The target is a YraN family protein from Anthocerotibacteraceae. Its binding site combines a helical face with neighbouring strands and loops, and offers aromatic, aliphatic and charged side chains.

Target sequence: MTKLPAEQGQSAEVWLAEQLTQQGWQVLARRWHCRWGELDLVLLGEELVVFVEVKARRQVGIDGQGLLAITPAKQRKLIRTAGLFLASREELEQCACRFDVALVGIQEAGFYLHTYISGAFEVAY

We start from this 64-residue minibinder: DEEEYPEFSEDMMEQFEEAFELIERAKKEGDFEKAFEKFFKKFGPDNKYALRFFKRMYKFFFKQ

This is the structural model for those sequences.
């Protein structure tokens, strides 16, 4: 039995960041953390800041939809942690923001983007 | 090594926590204007980080 790299999720974050940069997104931060939590990936587009939760799995199942759910407790943590990030970056004050989820598959050939959900949970709730 | 995130002092982190609790309570009670009043009375207009955080939390919790 071959060990999986212990840092698969971190490697998937770097890989995904590179893919999104090629599509024109600017990466503002990776694994930004504070006492309240961690933000996997923070992107900037046209006056839009996107916080992407990155999930990496070797076996995604039929559609992976259950893996994309973010619990209310996790949503609360992401929201308040994102608030700290935004408070620290005055230049982003006028940007809208959105929370996304990416499911990255792991194969022997490397990573692939299995599913990407824009607006994975409603920010107002 | 690295310097960290966040660069906020413990006092500032306590202020952020209080601001977050005000917003959460306002969400449950449906009175965000009262939460703004309490926030400004407690923190004043000169705490730009707390204000920026509070405004963003308001958007997260009260925008439909």
């Amino acid at each position: 039995m071959t060990k999986l790299p212990a840092e698969q999720g971190q490697s998937a974050e770097v890989w995904l960041a590179e893919q999104l940069t090629q599509q024109g997104w600017q990466v503002l931060a990776r694994r930004w953390h504070c006492r309240w939590g961690e933000l996997d990936l923070v992107l900037l587009g046209e006056e839009l800041v996107v916080f992407v939760e990155v999930k990496a799995r070797r076996q995604v199942g039929i559609d992976g939809q259950g893996l994309l759910a973010i619990t209310p407790a996790k949503q609360r943590k992401l929201i308040r942690t994102a608030g700290l990030f935004l408070a620290s970056r005055e230049e982003l004050e006028q940007c809208a923001c959105r929370f996304d989820v990416a499911l990255v598959g792991i194969q022997e050939a490397g990573f692939y983007l299995h599913t990407y959900i824009s607006g994975a949970f409603e920010v107002a709730y | 090594d690295e310097e960290e995130y966040p660069e906020f002092s413990e006092d500032m982190m306590e202020q952020f926590e209080e601001a977050f609790e005000l917003i959460e309570r306002a969400k449950k009670e449906g009175d965000f204007e009262k939460a703004f009043e309490k926030f400004f009375k407690k923190f004043g207009p000169d705490n730009k980080y707390a204000l920026r955080f509070f405004k963003r939390m308001y958007k997260f919790f009260f925008k439909q």

All structures here are computed, and every verdict on binding is a prediction drawn from a modelled interface, not a measurement. Each design is built on the running best and compared with it.

The binder's Arg56 lies in helix 3, against the target's Leu86, and hydrogen-bonds to the backbone of Leu92, Glu93 and Cys95. Is alanine in place of Arg56 likely to strengthen binding? Yes, likely, and this becomes the running best. Alanine keeps the Leu86 contact, while the binder's Lys59 takes over the bonds to Glu93 and Cys95, perhaps because it now has room.

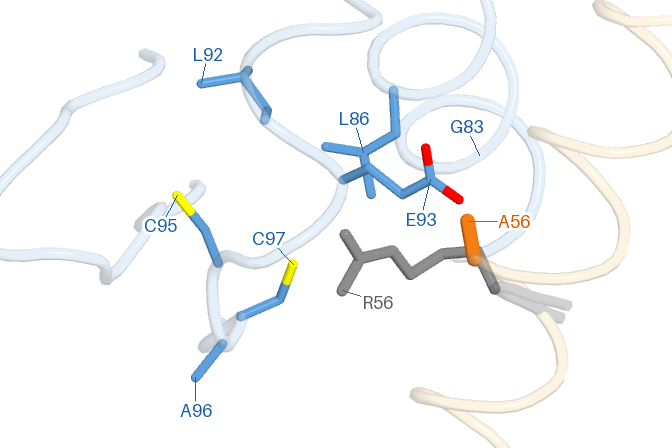
Alanine in place of Arg56 near the target's Leu86, Glu93 and Cys95, with the old side chain gray, the new orange and target residues blue. Dashes in these pictures mark polar contacts in a single prediction; the description keeps to bonds found in a majority of the models.

Now take tyrosine in place of Glu2, glutamate in place of Met13, phenylalanine in place of Glu17 and tyrosine in place of Phe20. Glu2 grazes the target's Arg30. In helix 1, Met13 meets its Arg35, Trp36 and Leu84, Glu17 its Trp36 and Arg80, and Phe20 its Arg76 and Arg80. Do these mutations raise predicted binding? They lower it. Glu13 pairs with Arg35 but leaves Trp36 and Leu84, Phe17 cannot form a salt bridge to Arg80, and Tyr20 loses Arg76. Any of these could contribute.

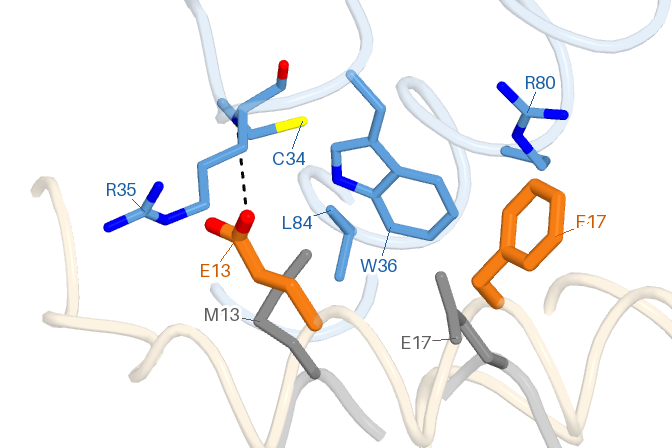
Glutamate in place of Met13 and phenylalanine in place of Glu17, near the target's Arg35, Trp36, Arg80 and Leu84.

Phe61, in helix 3, rests on the target's Val123 and Tyr125. With serine in place of Phe61, is the prediction better, worse or a tie? Worse. Serine hardly reaches either residue, and is probably too small and polar to cover them.

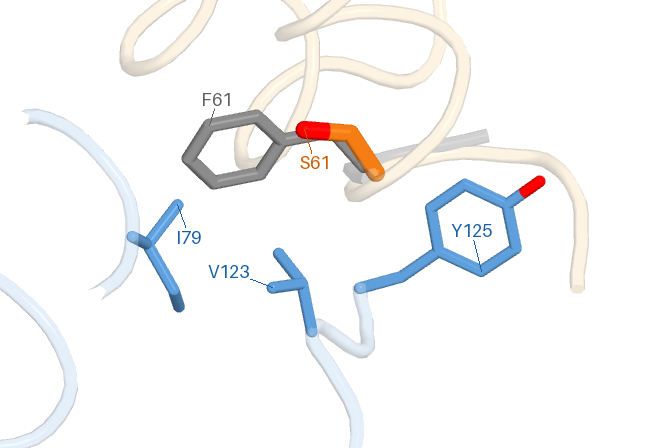
Serine in place of Phe61, beside the target's Val123 and Tyr125.

The binder's Glu4, in the opening loop, has no lasting partner, while Glu10 in helix 1 pairs with the target's Arg35. Are asparagine in place of Glu4 and aspartate in place of Glu10 likely to strengthen binding? Yes, likely, and both are carried forward. Asn4 brushes the target's Trp32 and His33, and Asp10 keeps the salt bridge. The backbone of binder residues 8 and 9 now hydrogen-bonds to Arg35, suggesting a better-seated loop, though neither mutation can take sole credit.

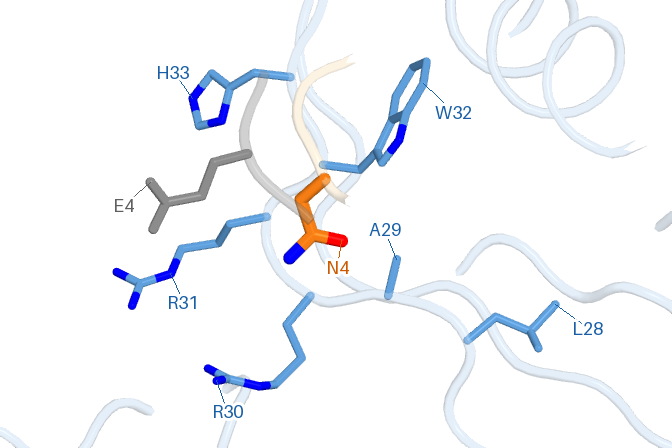
Asparagine in place of Glu4, near the target's Trp32 and His33.

Phe60, in helix 3, nestles among the target's Phe51, Ile79, Ala82, Leu86, Cys97 and Phe99. Does alanine in place of Phe60 raise modelled binding? It lowers it. Only faint contact with Cys97 and Phe99 remains, so a hydrophobic pocket is probably left unfilled.

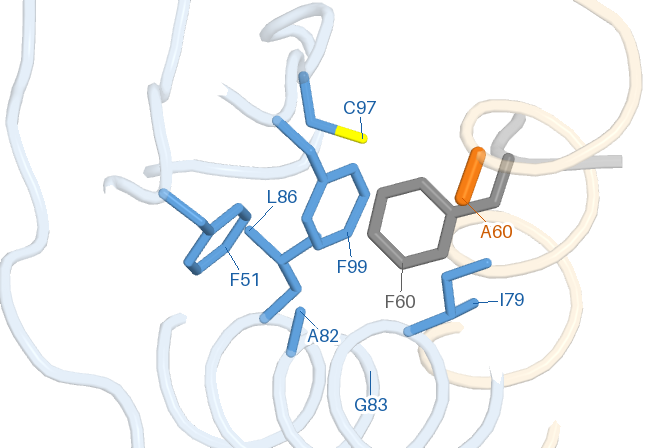
Alanine in place of Phe60, among the target's Phe51, Ile79, Leu86, Cys97 and Phe99.

The binder's Asn4 only skims the target's Trp32 and His33. How would you call the prediction for phenylalanine in place of Asn4? A tie, so asparagine stays. The ring finds no steady partner, and its hydrophobic surface apparently goes unused.

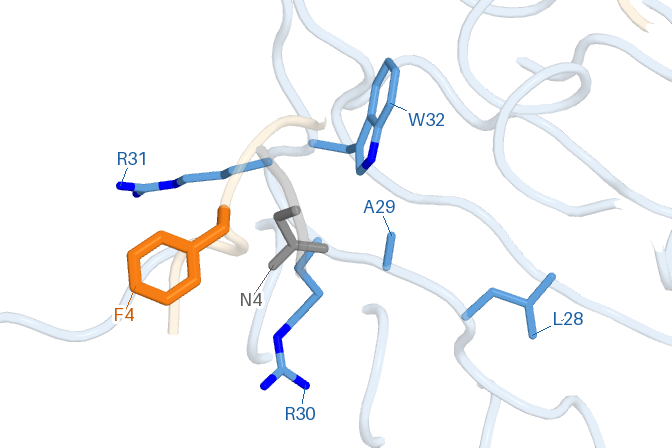
Phenylalanine in place of Asn4, near the target's Arg30, Arg31 and Trp32.

Arg52, in helix 3, hydrogen-bonds to the backbone of the target's Ala87 and forms a salt bridge with Glu90. Is lysine in place of Arg52 likely to strengthen binding? No, it probably weakens it greatly. The salt bridge survives, but the backbone bond goes, as does the contact between the binder's Phe16 and Ala87. Arginine's broad, hydrogen-bonding tip seems to matter beyond its charge.

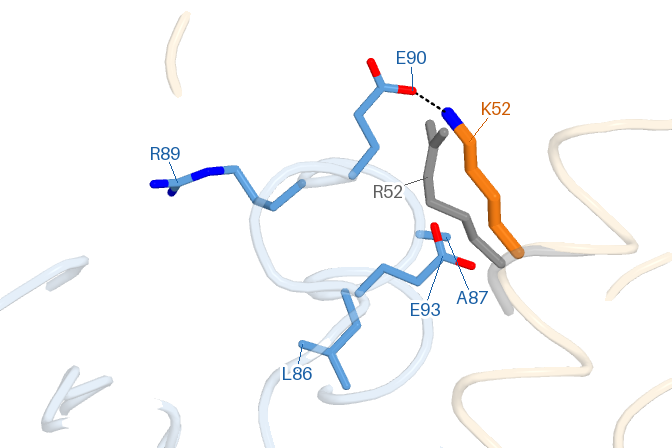
Lysine in place of Arg52, beside the target's Ala87 and Glu90.

The loop residue Pro6 lies on the target's Trp32, and Phe16 in helix 1 on its Trp36, Leu84 and Ala87. Do isoleucine in place of Pro6 and valine in place of Phe16 raise predicted binding? They reduce it. Ile6 keeps Trp32 and adds a backbone bond to His33, but Val16 reaches only Leu84. The lost aromatic coverage may outweigh the gain, though the two are not separated.

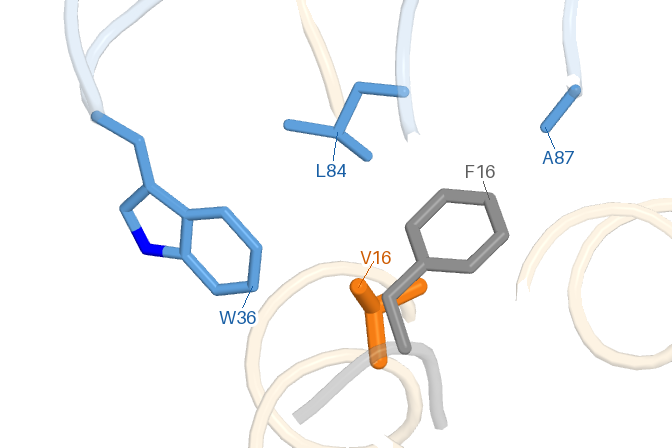
Valine in place of Phe16, near the target's Trp36, Leu84 and Ala87.

The binder's Glu17 touches the target's Trp36 and pairs with Arg80. Should we expect lysine in place of Glu17 to be better, worse or a tie? A tie, and it is not kept. Lysine still lies against Trp36, and the lost salt bridge apparently contributes little.

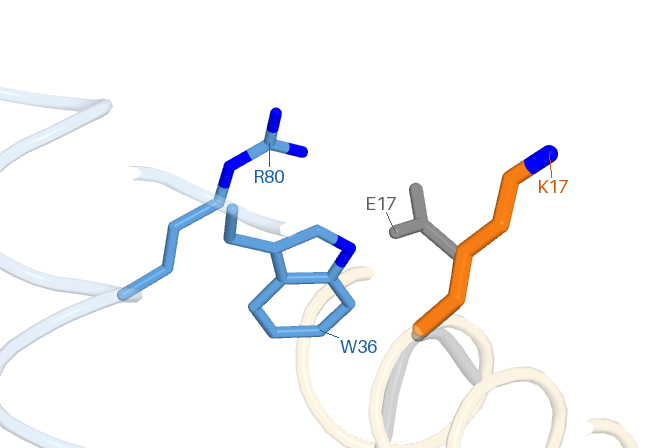
Lysine in place of Glu17, beside the target's Trp36 and Arg80.

Combine lysine in place of Glu17 with aspartate in place of Glu3, asparagine in place of Ser9 and proline in place of Arg52. In the opening loop, Glu3 has no steady contact and Ser9's backbone bonds to the target's Arg35, while Arg52 holds its Ala87 and Glu90. Is this design predicted to bind more strongly? No, its predicted binding is weaker. Asn9 and Lys17 barely meet the target, and Pro52 retains only packing on Ala87. Proline is a plausible culprit, since it gives up arginine's polar bonds and can strain a helix.

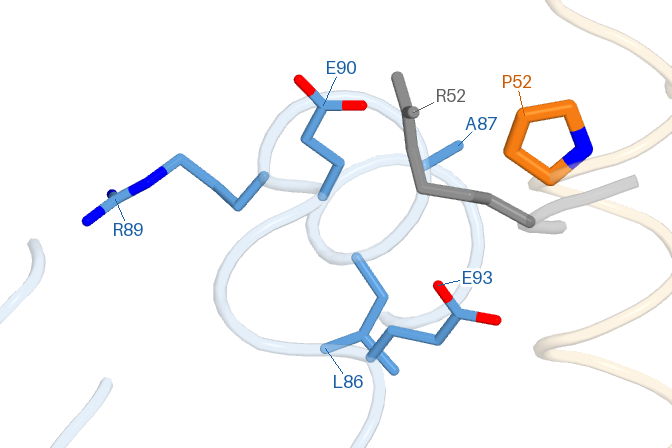
Proline in place of Arg52, near the target's Ala87 and Glu90.

Consider isoleucine in place of Phe8, alanine in place of Glu24, glutamine in place of Arg52 and tyrosine in place of Phe60. The loop's Phe8 touches the target's Leu84 and Ser88, Glu24 in helix 1 pairs with its Arg76, Arg52 holds Ala87 and Glu90, and Phe60 fills the pocket. Does predicted binding rise? It falls steeply. The complex has no reliable modelled arrangement, so contacts cannot tell us which mutation is responsible.

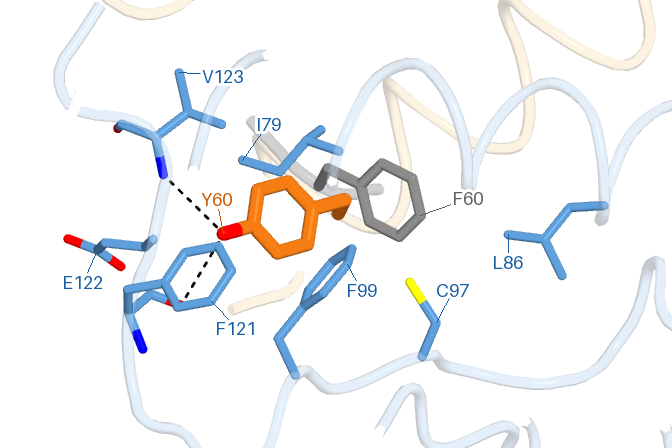
Tyrosine in place of Phe60, with the target's Ile79, Leu86, Cys97 and Phe99.

Next come alanine in place of Arg52 and leucine in place of each of Phe36, Phe60 and Lys63. The binder's Phe36, in helix 2, has no steady target contact, Lys63 near the tail touches the target's Glu122, and Arg52 and Phe60 sit as before. Better, worse or a tie in the model? Worse. Ala52 loses the polar bonds, Leu60 stays in the pocket but misses the target's Phe51, and Leu63 leaves Glu122. These losses may add up.

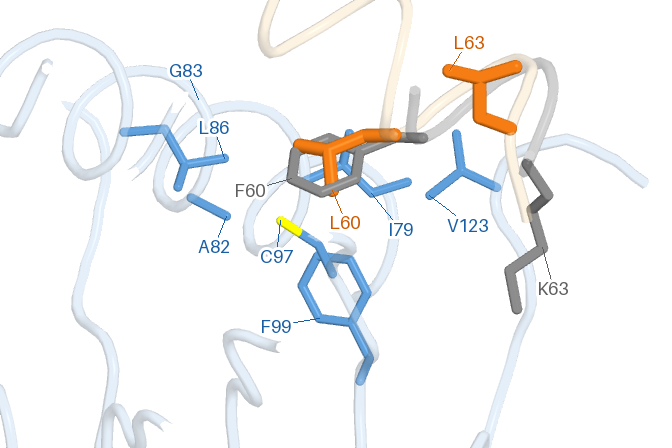
Leucine in place of Phe60 and of Lys63, with the target's Ile79, Leu86, Phe99 and Val123.

The binder's Ser9 bonds through its backbone to the target's Arg35, and Glu17 meets Trp36 and Arg80. Are threonine in place of Ser9 and aspartate in place of Glu17 likely to strengthen binding? No, they are probably neutral, and neither is kept. Asp17 preserves glutamate's contacts, while Thr9 lets go of Arg35, suggesting that this bond is dispensable.

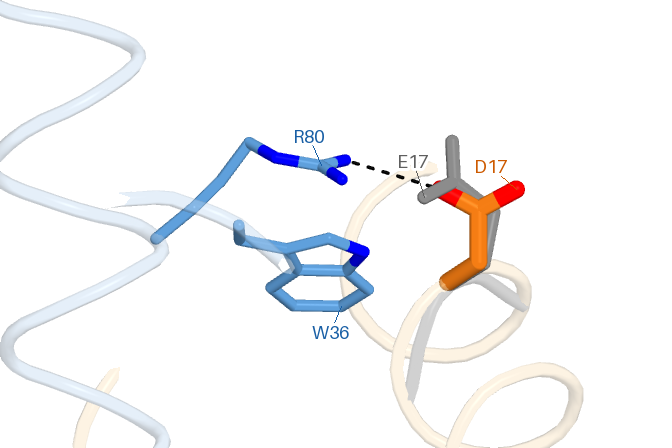
Aspartate in place of Glu17, beside the target's Trp36 and Arg80.

The binder's Met13 spans the target's Arg35, Trp36 and Leu84. Does glutamate in place of Met13, on its own, raise predicted binding? It lowers it sharply. Glutamate gains a salt bridge to Arg35 but abandons Trp36 and Leu84, and the binder's loop loses its backbone bonds to Arg35. A charge seems a poor substitute for hydrophobic cover here.

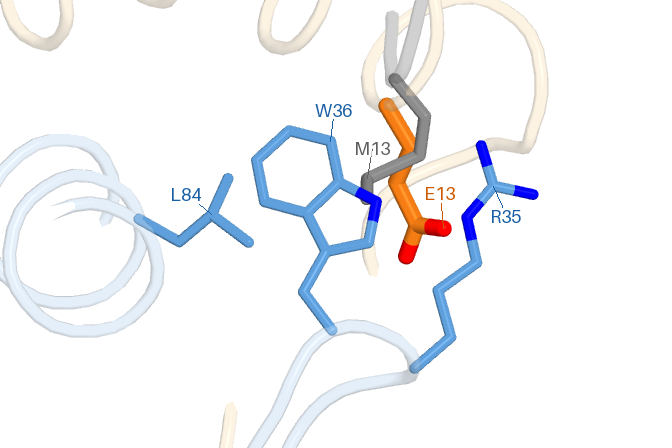
Glutamate in place of Met13, near the target's Arg35, Trp36 and Leu84.

In the running best, Phe61 rests on the target's Val123, and Glu17 on its Trp36 and Arg80. What verdict do you expect for methionine in place of Phe61 with lysine in place of Glu17? A predicted tie, so neither is adopted. Lys17 scarcely touches Trp36, but Met61 still covers Val123. Recalling serine, we can infer that position 61 needs hydrophobic bulk, though not necessarily a ring.

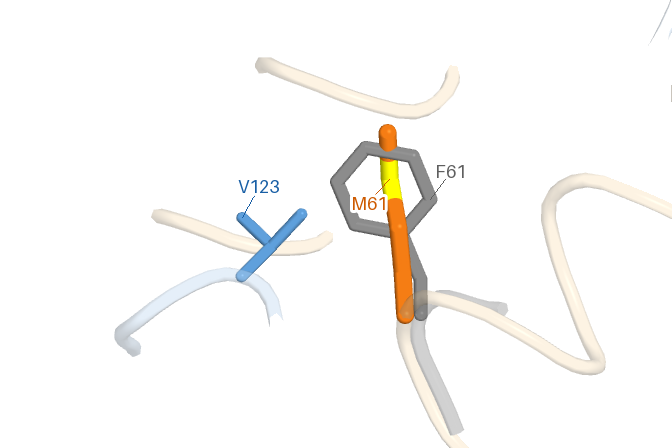
Methionine in place of Phe61, beside the target's Val123.

The binder's Tyr5, in the opening loop, leans on the target's His33. Is glycine in place of Tyr5 likely to strengthen binding? Yes, likely, and this becomes the running best. Gly5 forms a backbone-to-backbone hydrogen bond with His33, while the binder's Glu2 pairs with the target's Arg31 and Glu3 settles on Ala29. Glycine's small size and flexibility may let the loop lie closer along the target's strand.

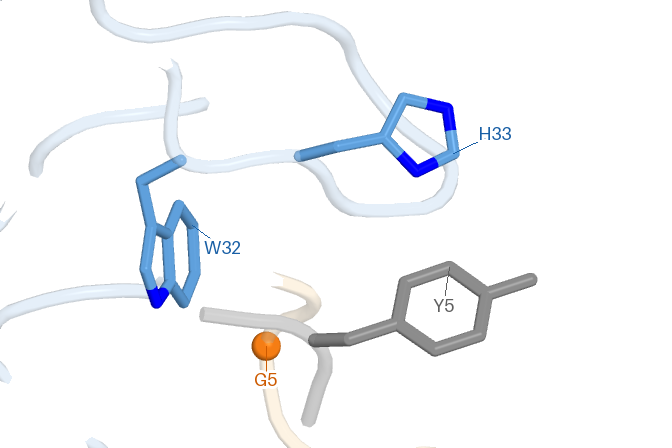
Glycine in place of Tyr5, near the target's Trp32 and His33.

The binder's Phe20 lies across the target's Arg76 and Arg80. Does glutamate in place of Phe20 raise modelled binding? It lowers it. Glu20 pairs with Arg80, but the Arg76 contact disappears, as does the salt bridge from the binder's Glu17. The ring probably serves these long side chains better than another acid does.

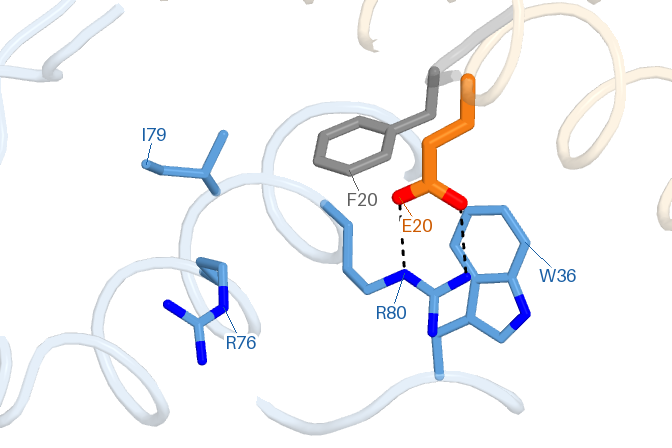
Glutamate in place of Phe20, beside the target's Arg76 and Arg80.

The binder's Arg52 now touches the target's Leu86, Ala87 and Glu90, still bonding to the Ala87 backbone. Is glutamine in place of Arg52 predicted to be better, worse or a tie? Worse. Glutamine stays against Ala87 and Glu90 but loses the backbone bond, as do lysine, proline and alanine. That shared loss may be the cause, though it does not explain why lysine costs more.

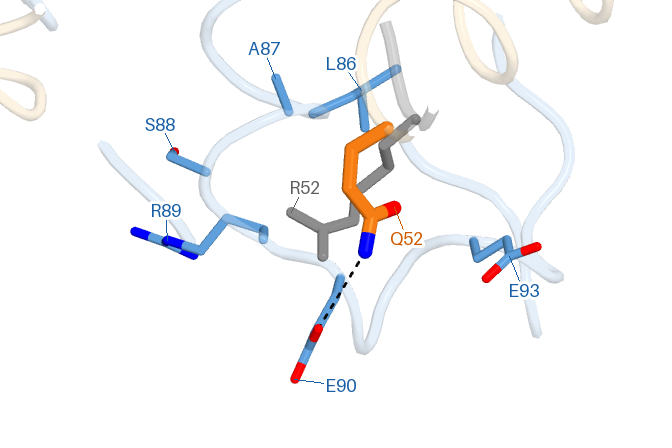
Glutamine in place of Arg52, near the target's Leu86, Ala87 and Glu90.

Take serine in place of Asp1, proline in place of Glu2, and tyrosine in place of both Phe8 and Met13. Asp1 hardly touches the target, and Glu2 pairs with its Arg31 but sits near the like-charged Glu38. Phe8 and Met13 both meet its Arg35 and Leu84, and Met13 also covers Trp36. Is this design predicted to bind more strongly? Yes, it is, and all four mutations are kept. Ser1 has no steady partner, and Pro2 rests on Arg31 without the charge repulsion. Both tyrosines keep hydrophobic contacts and hydrogen-bond to the target's backbone, Tyr8 at Leu84 and Ser88, Tyr13 at Arg35. That dual role may help, but no mutation is tested alone.

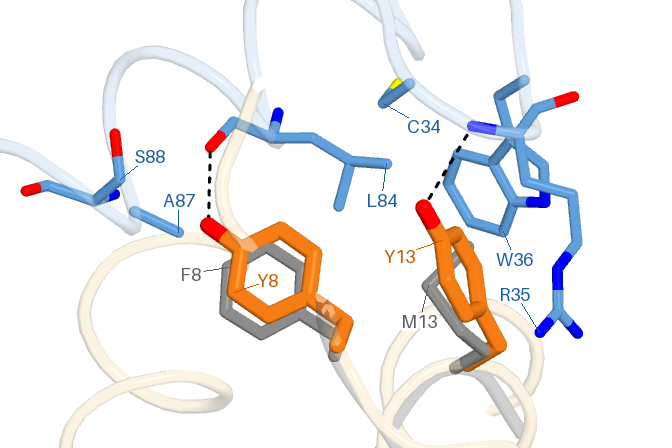
Tyrosine in place of Met13 and of Phe8, near the target's Arg35, Trp36, Leu84 and Ser88.

This last design is the overall best, with a confidently modelled interface and far stronger predicted binding than the start: SPENGPEYSDDMYEQFEEAFELIERAKKEGDFEKAFEKFFKKFGPDNKYALRFFKAMYKFFFKQ

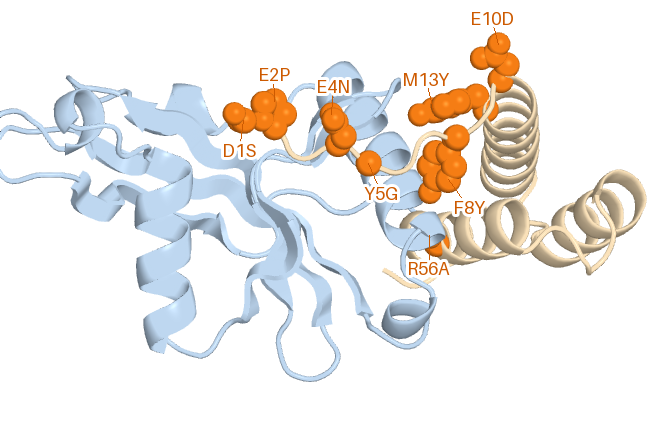
The whole final complex, with the target pale blue, the binder pale orange and side chains that differ from the start as orange spheres.

So what does this target want from a binder? The predictions favor large hydrophobic side chains: phenylalanine at binder position 60 for the pocket around the target's Phe99, phenylalanine at 20 across its Arg76 and Arg80, and phenylalanine or methionine at 61 on its Val123. Around the target's Trp36 and Leu84, they favor tyrosine at 8 and 13 and phenylalanine at 16, though that evidence comes from combined mutations.

They also favor bonds to the target's backbone, through arginine at 52, glycine at 5, and Lys59 with a small alanine nearby at 56. Binder positions 4 and 17 look tolerant. The changes to avoid, by these predictions, are replacing Arg52, even with lysine, putting small residues at 60 or 61, and trading the packing at 13 or 20 for a salt bridge.